# Changing a minibinder against a Streptomyces acetyltransferase

The target is a putative acetyltransferase from Streptomyces.

Target sequence: MGFTTLEGDPPQGVLGMMFVDPDAIGKGVGRLLFQHAVATARPLGFTQFTIDADPHAEPFYEAMGAVPVGVVPSGSIPGRTLTQLLRSIPG

Starting binder: MSALLRYLRENGINLPPGITEEDARRLLRLYNRLRRVLDRDPRRARRIARRILRIYRRYIRRKPRRLILIVGGKPFPFRARPGEEEEEEEEQ

This is the structural model for those sequences.
Amino acid sequence: MGFTTLEGDPPQGVLGMMFVDPDAIGKGVGRLLFQHAVATARPLGFTQFTIDADPHAEPFYEAMGAVPVGVVPSGSIPGRTLTQLLRSIPG
Amino acid sequence: MSALLRYLRENGINLPPGITEEDARRLLRLYNRLRRVLDRDPRRARRIARRILRIYRRYIRRKPRRLILIVGGKPFPFRARPGEEEEEEEEQ
């Protein structure tokens, strides 16, 4: 299975961590975890959240309905950037 | 050990970029323990969730007022306060 974290102050949030159990990779668990994060965010009053994604993960988040909105420094590796994506949470 | 961090990153998993190998292992051990008690011991599950989020908080620069761990579709919301007492948020 796996876990996610959400953080922030509504209406703006951040999906900070996503971990998929290695035994569950390729079995649709990432989509389930993402759907759980959206379902959790909505009643808490978030109308959107961002994801700062490693380039390897960008296609996954795009498939989940997030759209790229920029690049940000990774913060830990000089010269490396992450893709910032935005997921809207319609009511 | 460094194999664990490399494996996680190569599989597109979002963990804090600066996380140490020791803390990553601690997160995974705590997650496995939380998973085992998730449905049968909610008080213990919440205590473990708080511990996971305490480790995660070491690696974020902002101090958000809300921090939520989601495991098995179950949210564990916490409000981070100055004064270091974390309280479970009630649904409104």

Every structure and binding effect here was computed rather than measured.

## I13S, P17E, L28W and I70L

Binder Ile13 and Leu28 touched target Phe19, Pro17 grazed target Ser74 and Ser76, and Ile70 lay against target Leu6, Ala37 and Thr40. Predicted affinity rose, making this candidate the current lead.

Ser13 hydrogen-bonded to the backbone of target Val20, Glu17 formed a salt bridge with target Arg80, and Trp28 covered target Phe19 and Pro22. Leu70 lost target Leu6. The added polar bonds and broad aromatic ring may have outweighed that loss.

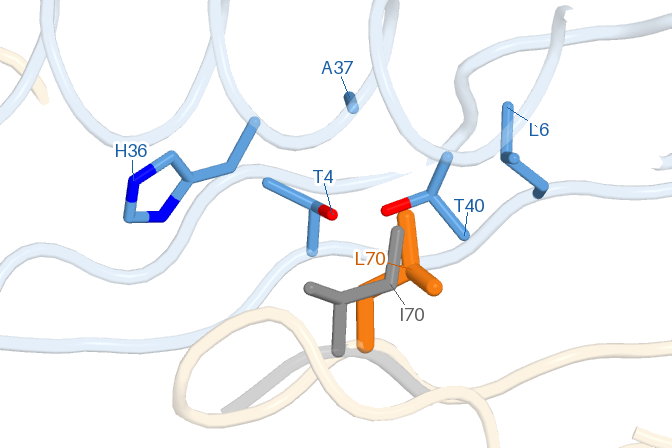
I70L near target Leu6, Ala37 and Thr40, with the old side chain gray, the new one orange and target residues blue. The close-ups each come from a single predicted structure, whose polar contacts are dashed; the text counts only contacts that most of the models share.

## E10A, N14Y and L70M

Binder Glu10 had no stable contact, loop residue Asn14 touched target Met18, Asp52 and Tyr61, and strand residue Leu70 met target Ala37 and Thr40. The prediction called for enhanced binding, and all three changes were kept.

Tyr14 nestled among target His56, Ala57, Phe60 and Tyr61, while Met70 regained target Leu6. Ala10 stayed uninvolved, so fuller packing at the other two positions is the likely explanation.

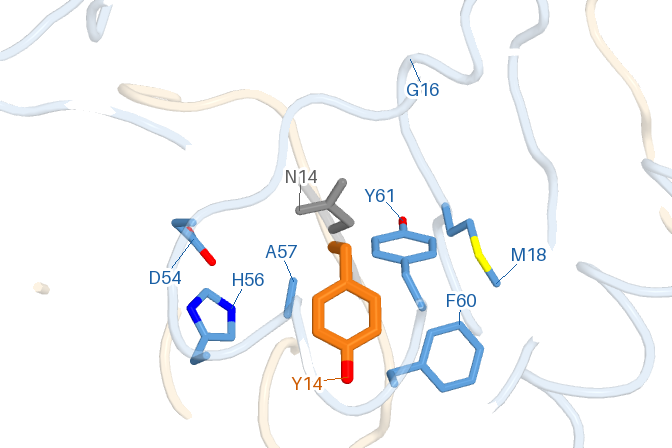
N14Y near target His56, Ala57, Phe60 and Tyr61.

## R9Y, S13M, E17P and W28Q

Binder Arg9, Ser13 and Glu17 hydrogen-bonded to target His56, Val20 and Ser74, respectively, while Trp28 covered target Phe19 and Pro22. Modelled binding deteriorated sharply.

Those hydrogen bonds vanished, as did the salt bridge to target Arg80. Met13 and Gln28 still packed, but that apparently could not make up for the missing polar bonds.

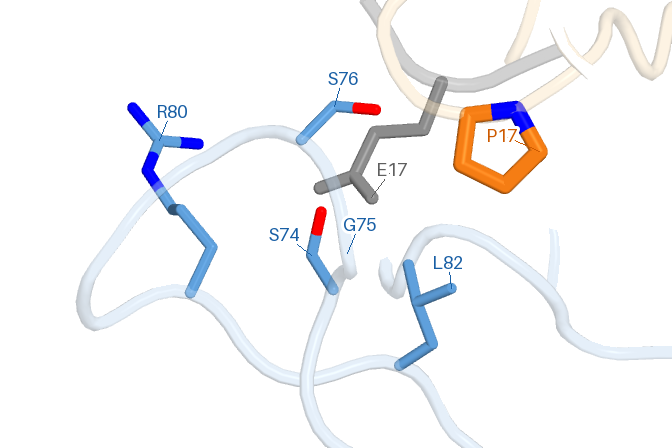
E17P near target Ser74, Ser76 and Arg80.

## S13I and R62I

Binder Ser13 bonded to target Val20, and loop residue Arg62 formed salt bridges with target Glu7 and Asp52. Relative to the current lead, these changes greatly reduced predicted binding.

No reliable pose emerged. Isoleucine can supply neither a hydroxyl nor a positive charge, so either change could have removed an anchor.

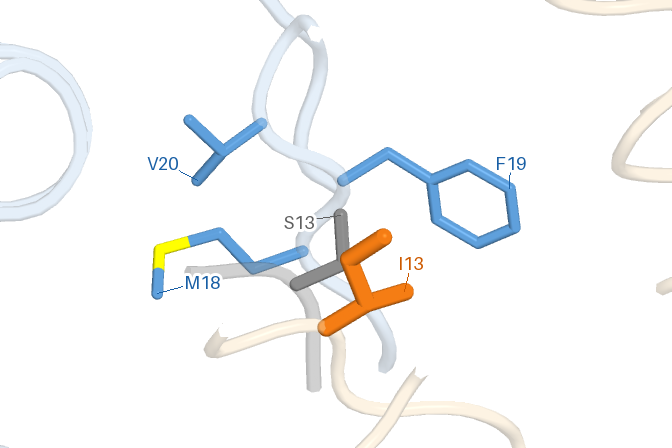
S13I near target Phe19 and Val20.

## R9Y, R65K and R66Y

Binder Arg9 bonded to target His56, Arg65 formed a salt bridge with target Asp9, and Arg66 paired backbones with target Gly8. The predicted grip loosened considerably.

Tyr66 kept the pairing, but Tyr9 and Lys65 lost the arginines' side-chain bonds. Salt bridges to target Arg80 and Asp52 also disappeared, suggesting a wider loss of electrostatic support.

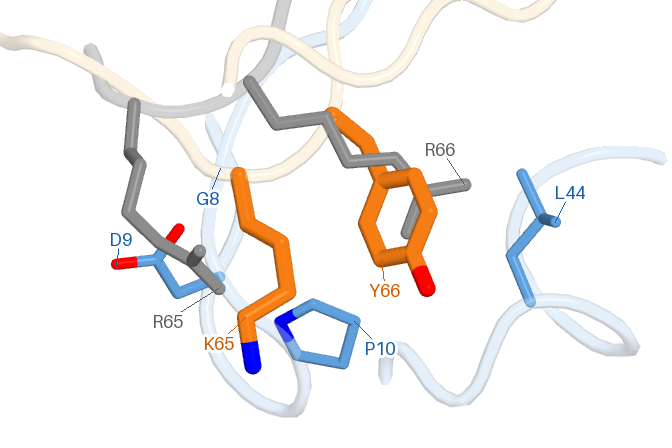
R66Y and R65K near target Gly8, Asp9 and Pro10.

## Y14F, I52V, I68N and M70H

Binder Tyr14 sat against target Ala57 and Tyr61, helix residue Ile52 touched target Phe3, and strand residues Ile68 and Met70 covered target Leu6. This candidate brought a large loss of predicted affinity.

Val52 kept its contact, but Phe14 shifted toward target Gly16 and Asp52. Neither Asn68 nor His70 packed against target Leu6, probably because polar groups suit that greasy patch poorly.

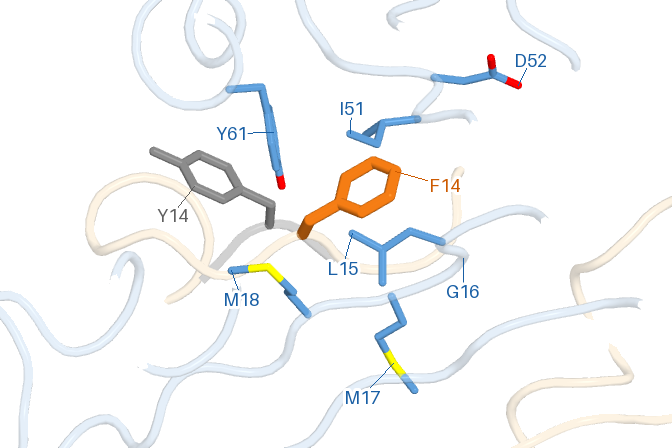
Y14F near target Gly16, Met17, Asp52 and Tyr61.

## R9T, E17Q, G18R and V71W

Binder Arg9 held target His56, and Glu17 held target Ser74 and Arg80. Binder Gly18 and Val71 only brushed the target. The predicted verdict was much weaker binding.

Arg18 reached target Gly75 and Trp71 met target Phe3, but Thr9 fell short and neutral Gln17 switched to target Asp52. The added bulk seemingly did not repay the lost bonds.

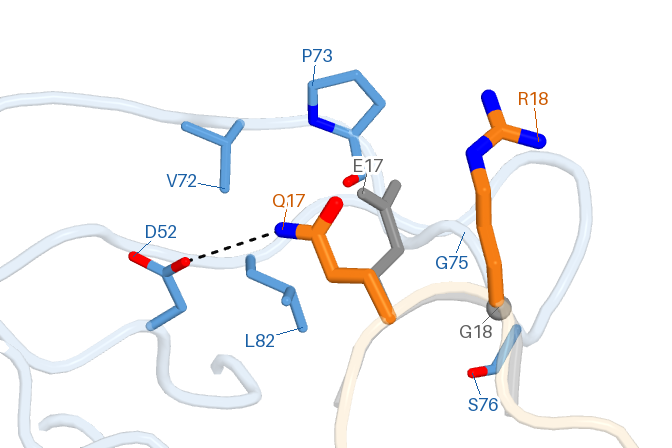
E17Q and G18R near target Asp52, Gly75 and Ser76, with the old binder laid onto the new pose.

## Y14H and I68M

Binder Tyr14 packed around target Ala57 and Tyr61, and Ile68 rested on target Leu6. Binding was expected to improve, and this candidate became the current lead.

The smaller His14 kept both those contacts and hydrogen-bonded to target Tyr61. Met68 stretched across target Leu6 and Leu44, while binder Arg66 gained a salt bridge with target Asp9. Any of these could have helped.

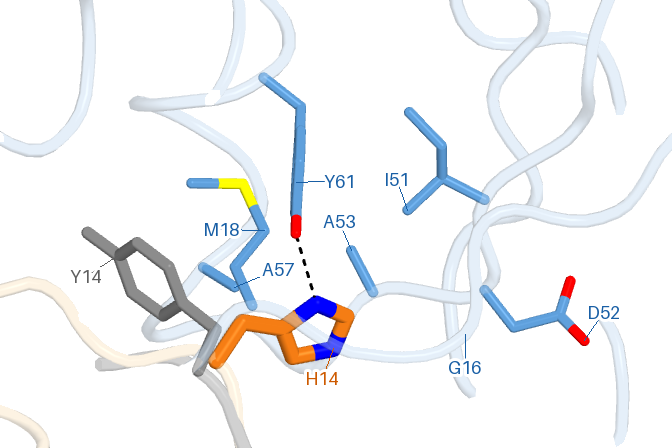
Y14H near target Met18, Ala57 and Tyr61.

## P64R and M70H

Binder Pro64 leaned on target Glu7, and Met70 packed against target Leu6, Ala37 and Thr40. The pair reduced modelled binding.

Arg64 found no lasting partner. His70 hydrogen-bonded to target Thr40 but left target Leu6 and Ala37, plausibly a poor exchange for nonpolar packing.

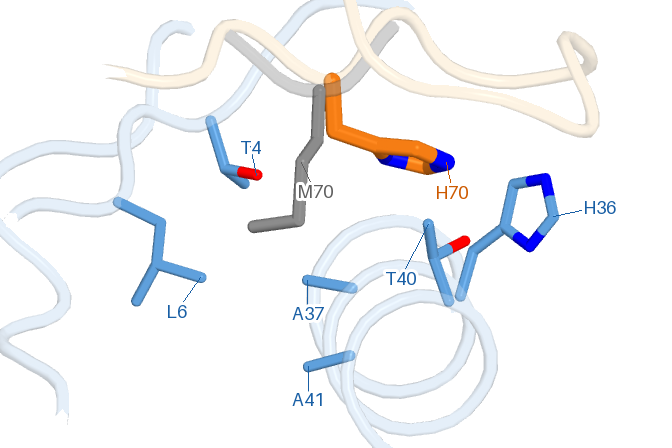
M70H near target Leu6, His36, Ala37 and Thr40.

## S13Q, W28R and P75T

Binder Ser13 bonded to target Val20, Trp28 covered target Phe19 and Pro22, and Pro75 touched target Thr40 and Leu44. The computed hold slackened greatly.

The pose shifted. Gln13 lost the hydrogen bond, Arg28 made no stable contact, and Thr75 bonded to target His36 instead. Giving up two nonpolar contact patches may have let the binder slide.

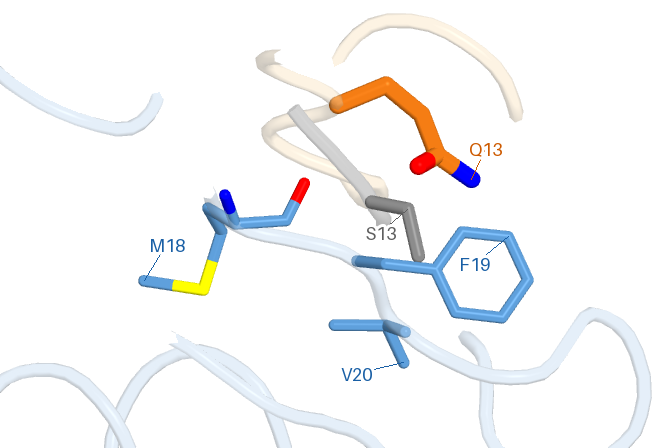
S13Q near target Phe19 and Val20.

## L27I, P64E, R66Y and M68Q

Binder Leu27 touched target Met17, Pro64 met target Glu7, Arg66 paired with target Asp9, and Met68 covered target Leu6 and Leu44. Predicted affinity fell steeply.

Ile27 moved to target Phe3, and Gln68 kept only its backbone pairing. Tyr66 lost the salt bridge, while Glu64 put a negative charge near target Asp9, which probably added repulsion.

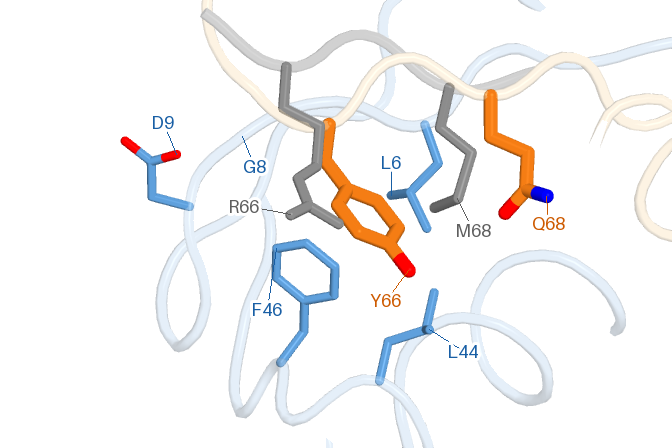
M68Q and R66Y near target Leu6, Asp9 and Leu44.

## L8F, E17R and R66G

Binder Leu8 touched target Phe19 and Pro22, Glu17 bonded to target Ser74 and Gly75, and Arg66 paired with target Asp9. The forecast was for far poorer binding.

Phe8 kept its contacts, but Arg17 lost the hydrogen bonds and Gly66 the salt bridge. Glycine may also have made the strand floppier.

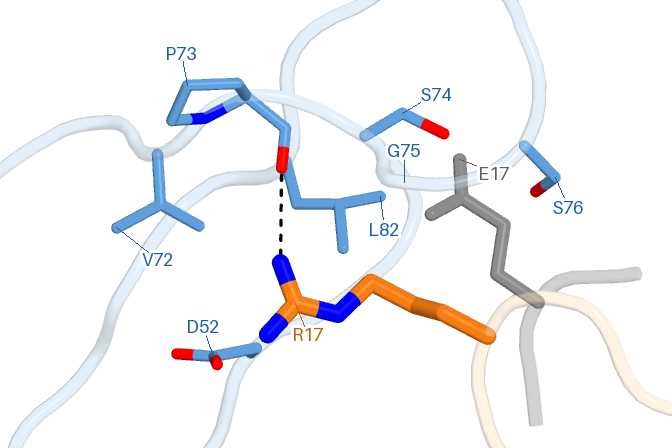
E17R near target Ser74, Gly75 and Leu82.

## G12L, R66D and L69N

Binder Gly12 skimmed target Val20, Arg66 paired with target Asp9, and Leu69 rested on target Phe3. Binding was predicted to worsen dramatically.

The complex could not be modelled with confidence. Asp66 might repel target Asp9, and Asn69 would offer the target's phenylalanine little nonpolar surface.

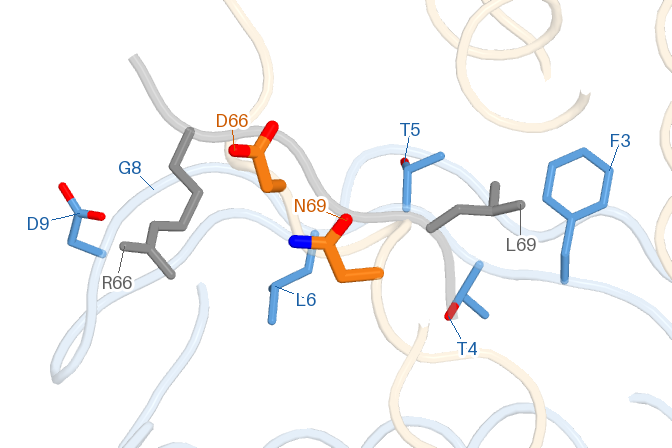
R66D and L69N near target Phe3 and Asp9, with the variant laid onto the earlier design's pose.

## R62E, R65L and P75E

Binder Arg62 bridged target Glu7 and Asp52, Arg65 grazed target Asp9, and Pro75 touched target Thr40 and Leu44. Against the current lead, these changes cut predicted binding heavily.

Glu62 and Leu65 had no regular partners, and Glu75 lost target Leu44. Reversing a charge beside two acidic target residues is a likely contributor.

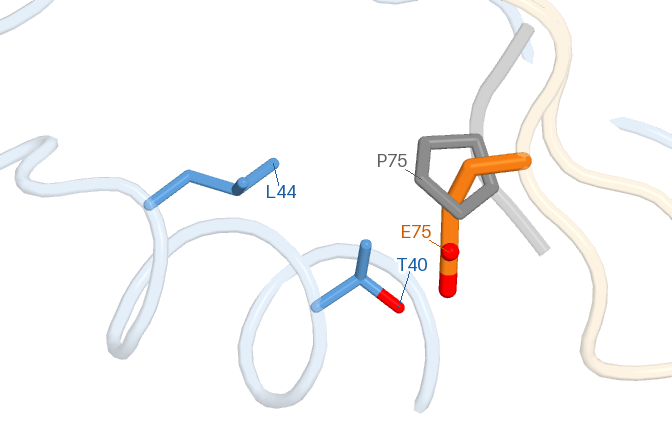
P75E near target Thr40 and Leu44.

## R35P, I52L, Y56A and K74R

Binder Tyr56 bonded to target Thr5 and Glu7 and packed on target Gly16 and Met17. Binder Ile52 touched target Phe3, while Arg35 and Lys74 were peripheral. The modelled grip became far looser.

No dependable pose was found. Alanine would strip away the tyrosine's ring and hydroxyl, and proline could disrupt the binder's second helix.

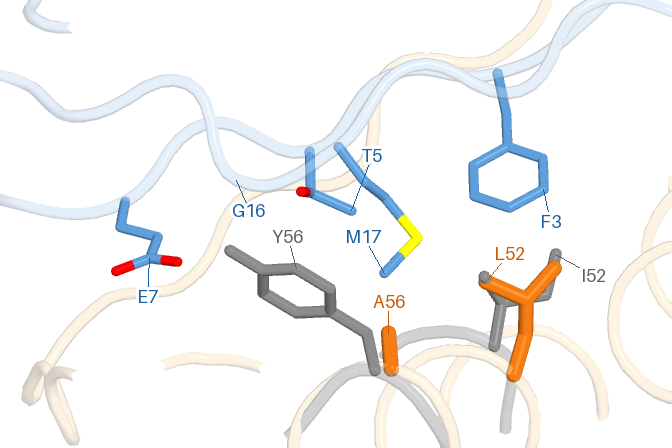
Y56A and I52L near target Phe3, Thr5, Glu7 and Met17.

## S13A, Y31M, R65L and V71F

Binder Ser13 bonded to target Val20, and helix residue Tyr31 to the backbone of target Met1 and Gly2. Binder Arg65 grazed target Asp9, and Val71 touched target Phe3. The result was a large drop in predicted affinity.

The binder's placement was uncertain. Losing two hydroxyls that held the target's backbone is one possible cause.

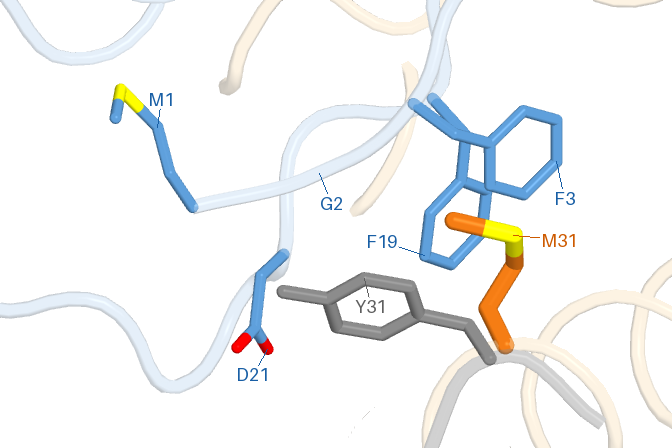
Y31M near target Met1, Gly2 and Phe19, with the variant laid onto the earlier design's pose.

## H14N, L53F, L69Q and M70H

Binder His14 bonded to target Tyr61, while Leu53, Leu69 and Met70 touched target Thr5, Phe3 and Leu6, respectively. The prediction pointed to greatly reduced binding.

There was no trustworthy pose to explain why, though making two nonpolar strand residues polar may have contributed.

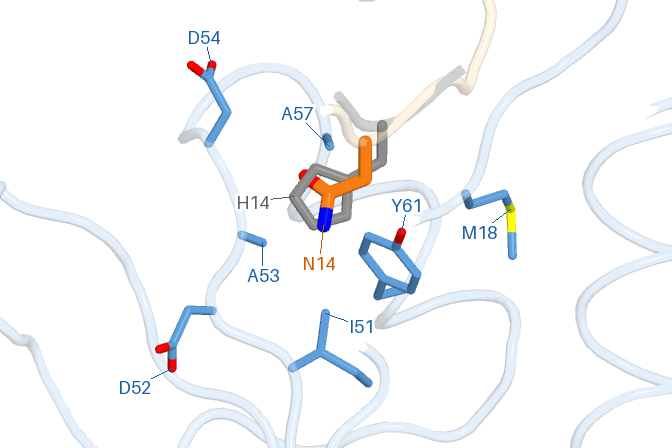
H14N near target Met18, Ala57 and Tyr61.

## What the predictions favor

The best design came from the Y14H and I68M candidate. It carried E10A, I13S, N14H, P17E, L28W, I68M and I70M, and was predicted to bind far better than the start, with a confidently modelled interface.

Final binder: MSALLRYLRANGSHLPEGITEEDARRLWRLYNRLRRVLDRDPRRARRIARRILRIYRRYIRRKPRRLMLMVGGKPFPFRARPGEEEEEEEEQ

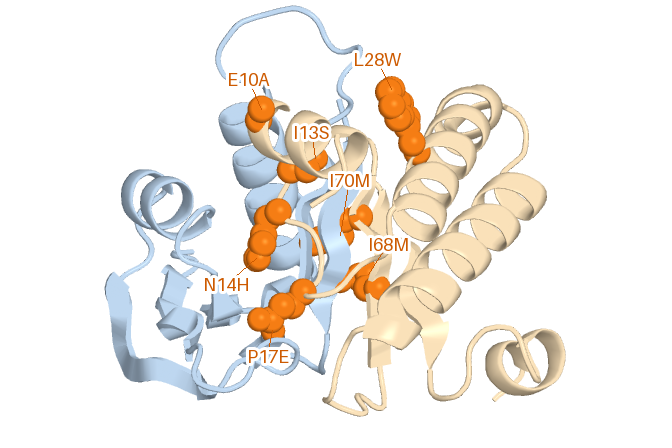
The final complex, with the target pale blue, the binder pale orange and side chains that differ from the start as orange spheres.

Changes always came in groups, so individual preferences are inferences. The predictions favor a binder strand whose positions 66, 68 and 70 pair with the backbone of target Gly8, Leu6 and Thr4. Long nonpolar side chains, like the methionines at 68 and 70, suit the patch around target Leu6, Ala37 and Leu44.

The binder's first loop does best with serine at 13 for the backbone of target Val20, histidine at 14 for target Tyr61, and glutamate at 17 for target Ser74 and Gly75. Binder Trp28, Tyr31 and Tyr56 supply aromatic packing around target Phe19, Phe3 and Met17, and arginines at 62 and 66 complement target Glu7, Asp52 and Asp9.

The predictions argue against polar side chains at binder positions 68 to 70, acidic ones at 62, 64 or 66, and giving up the hydroxyls at 13, 31 and 56.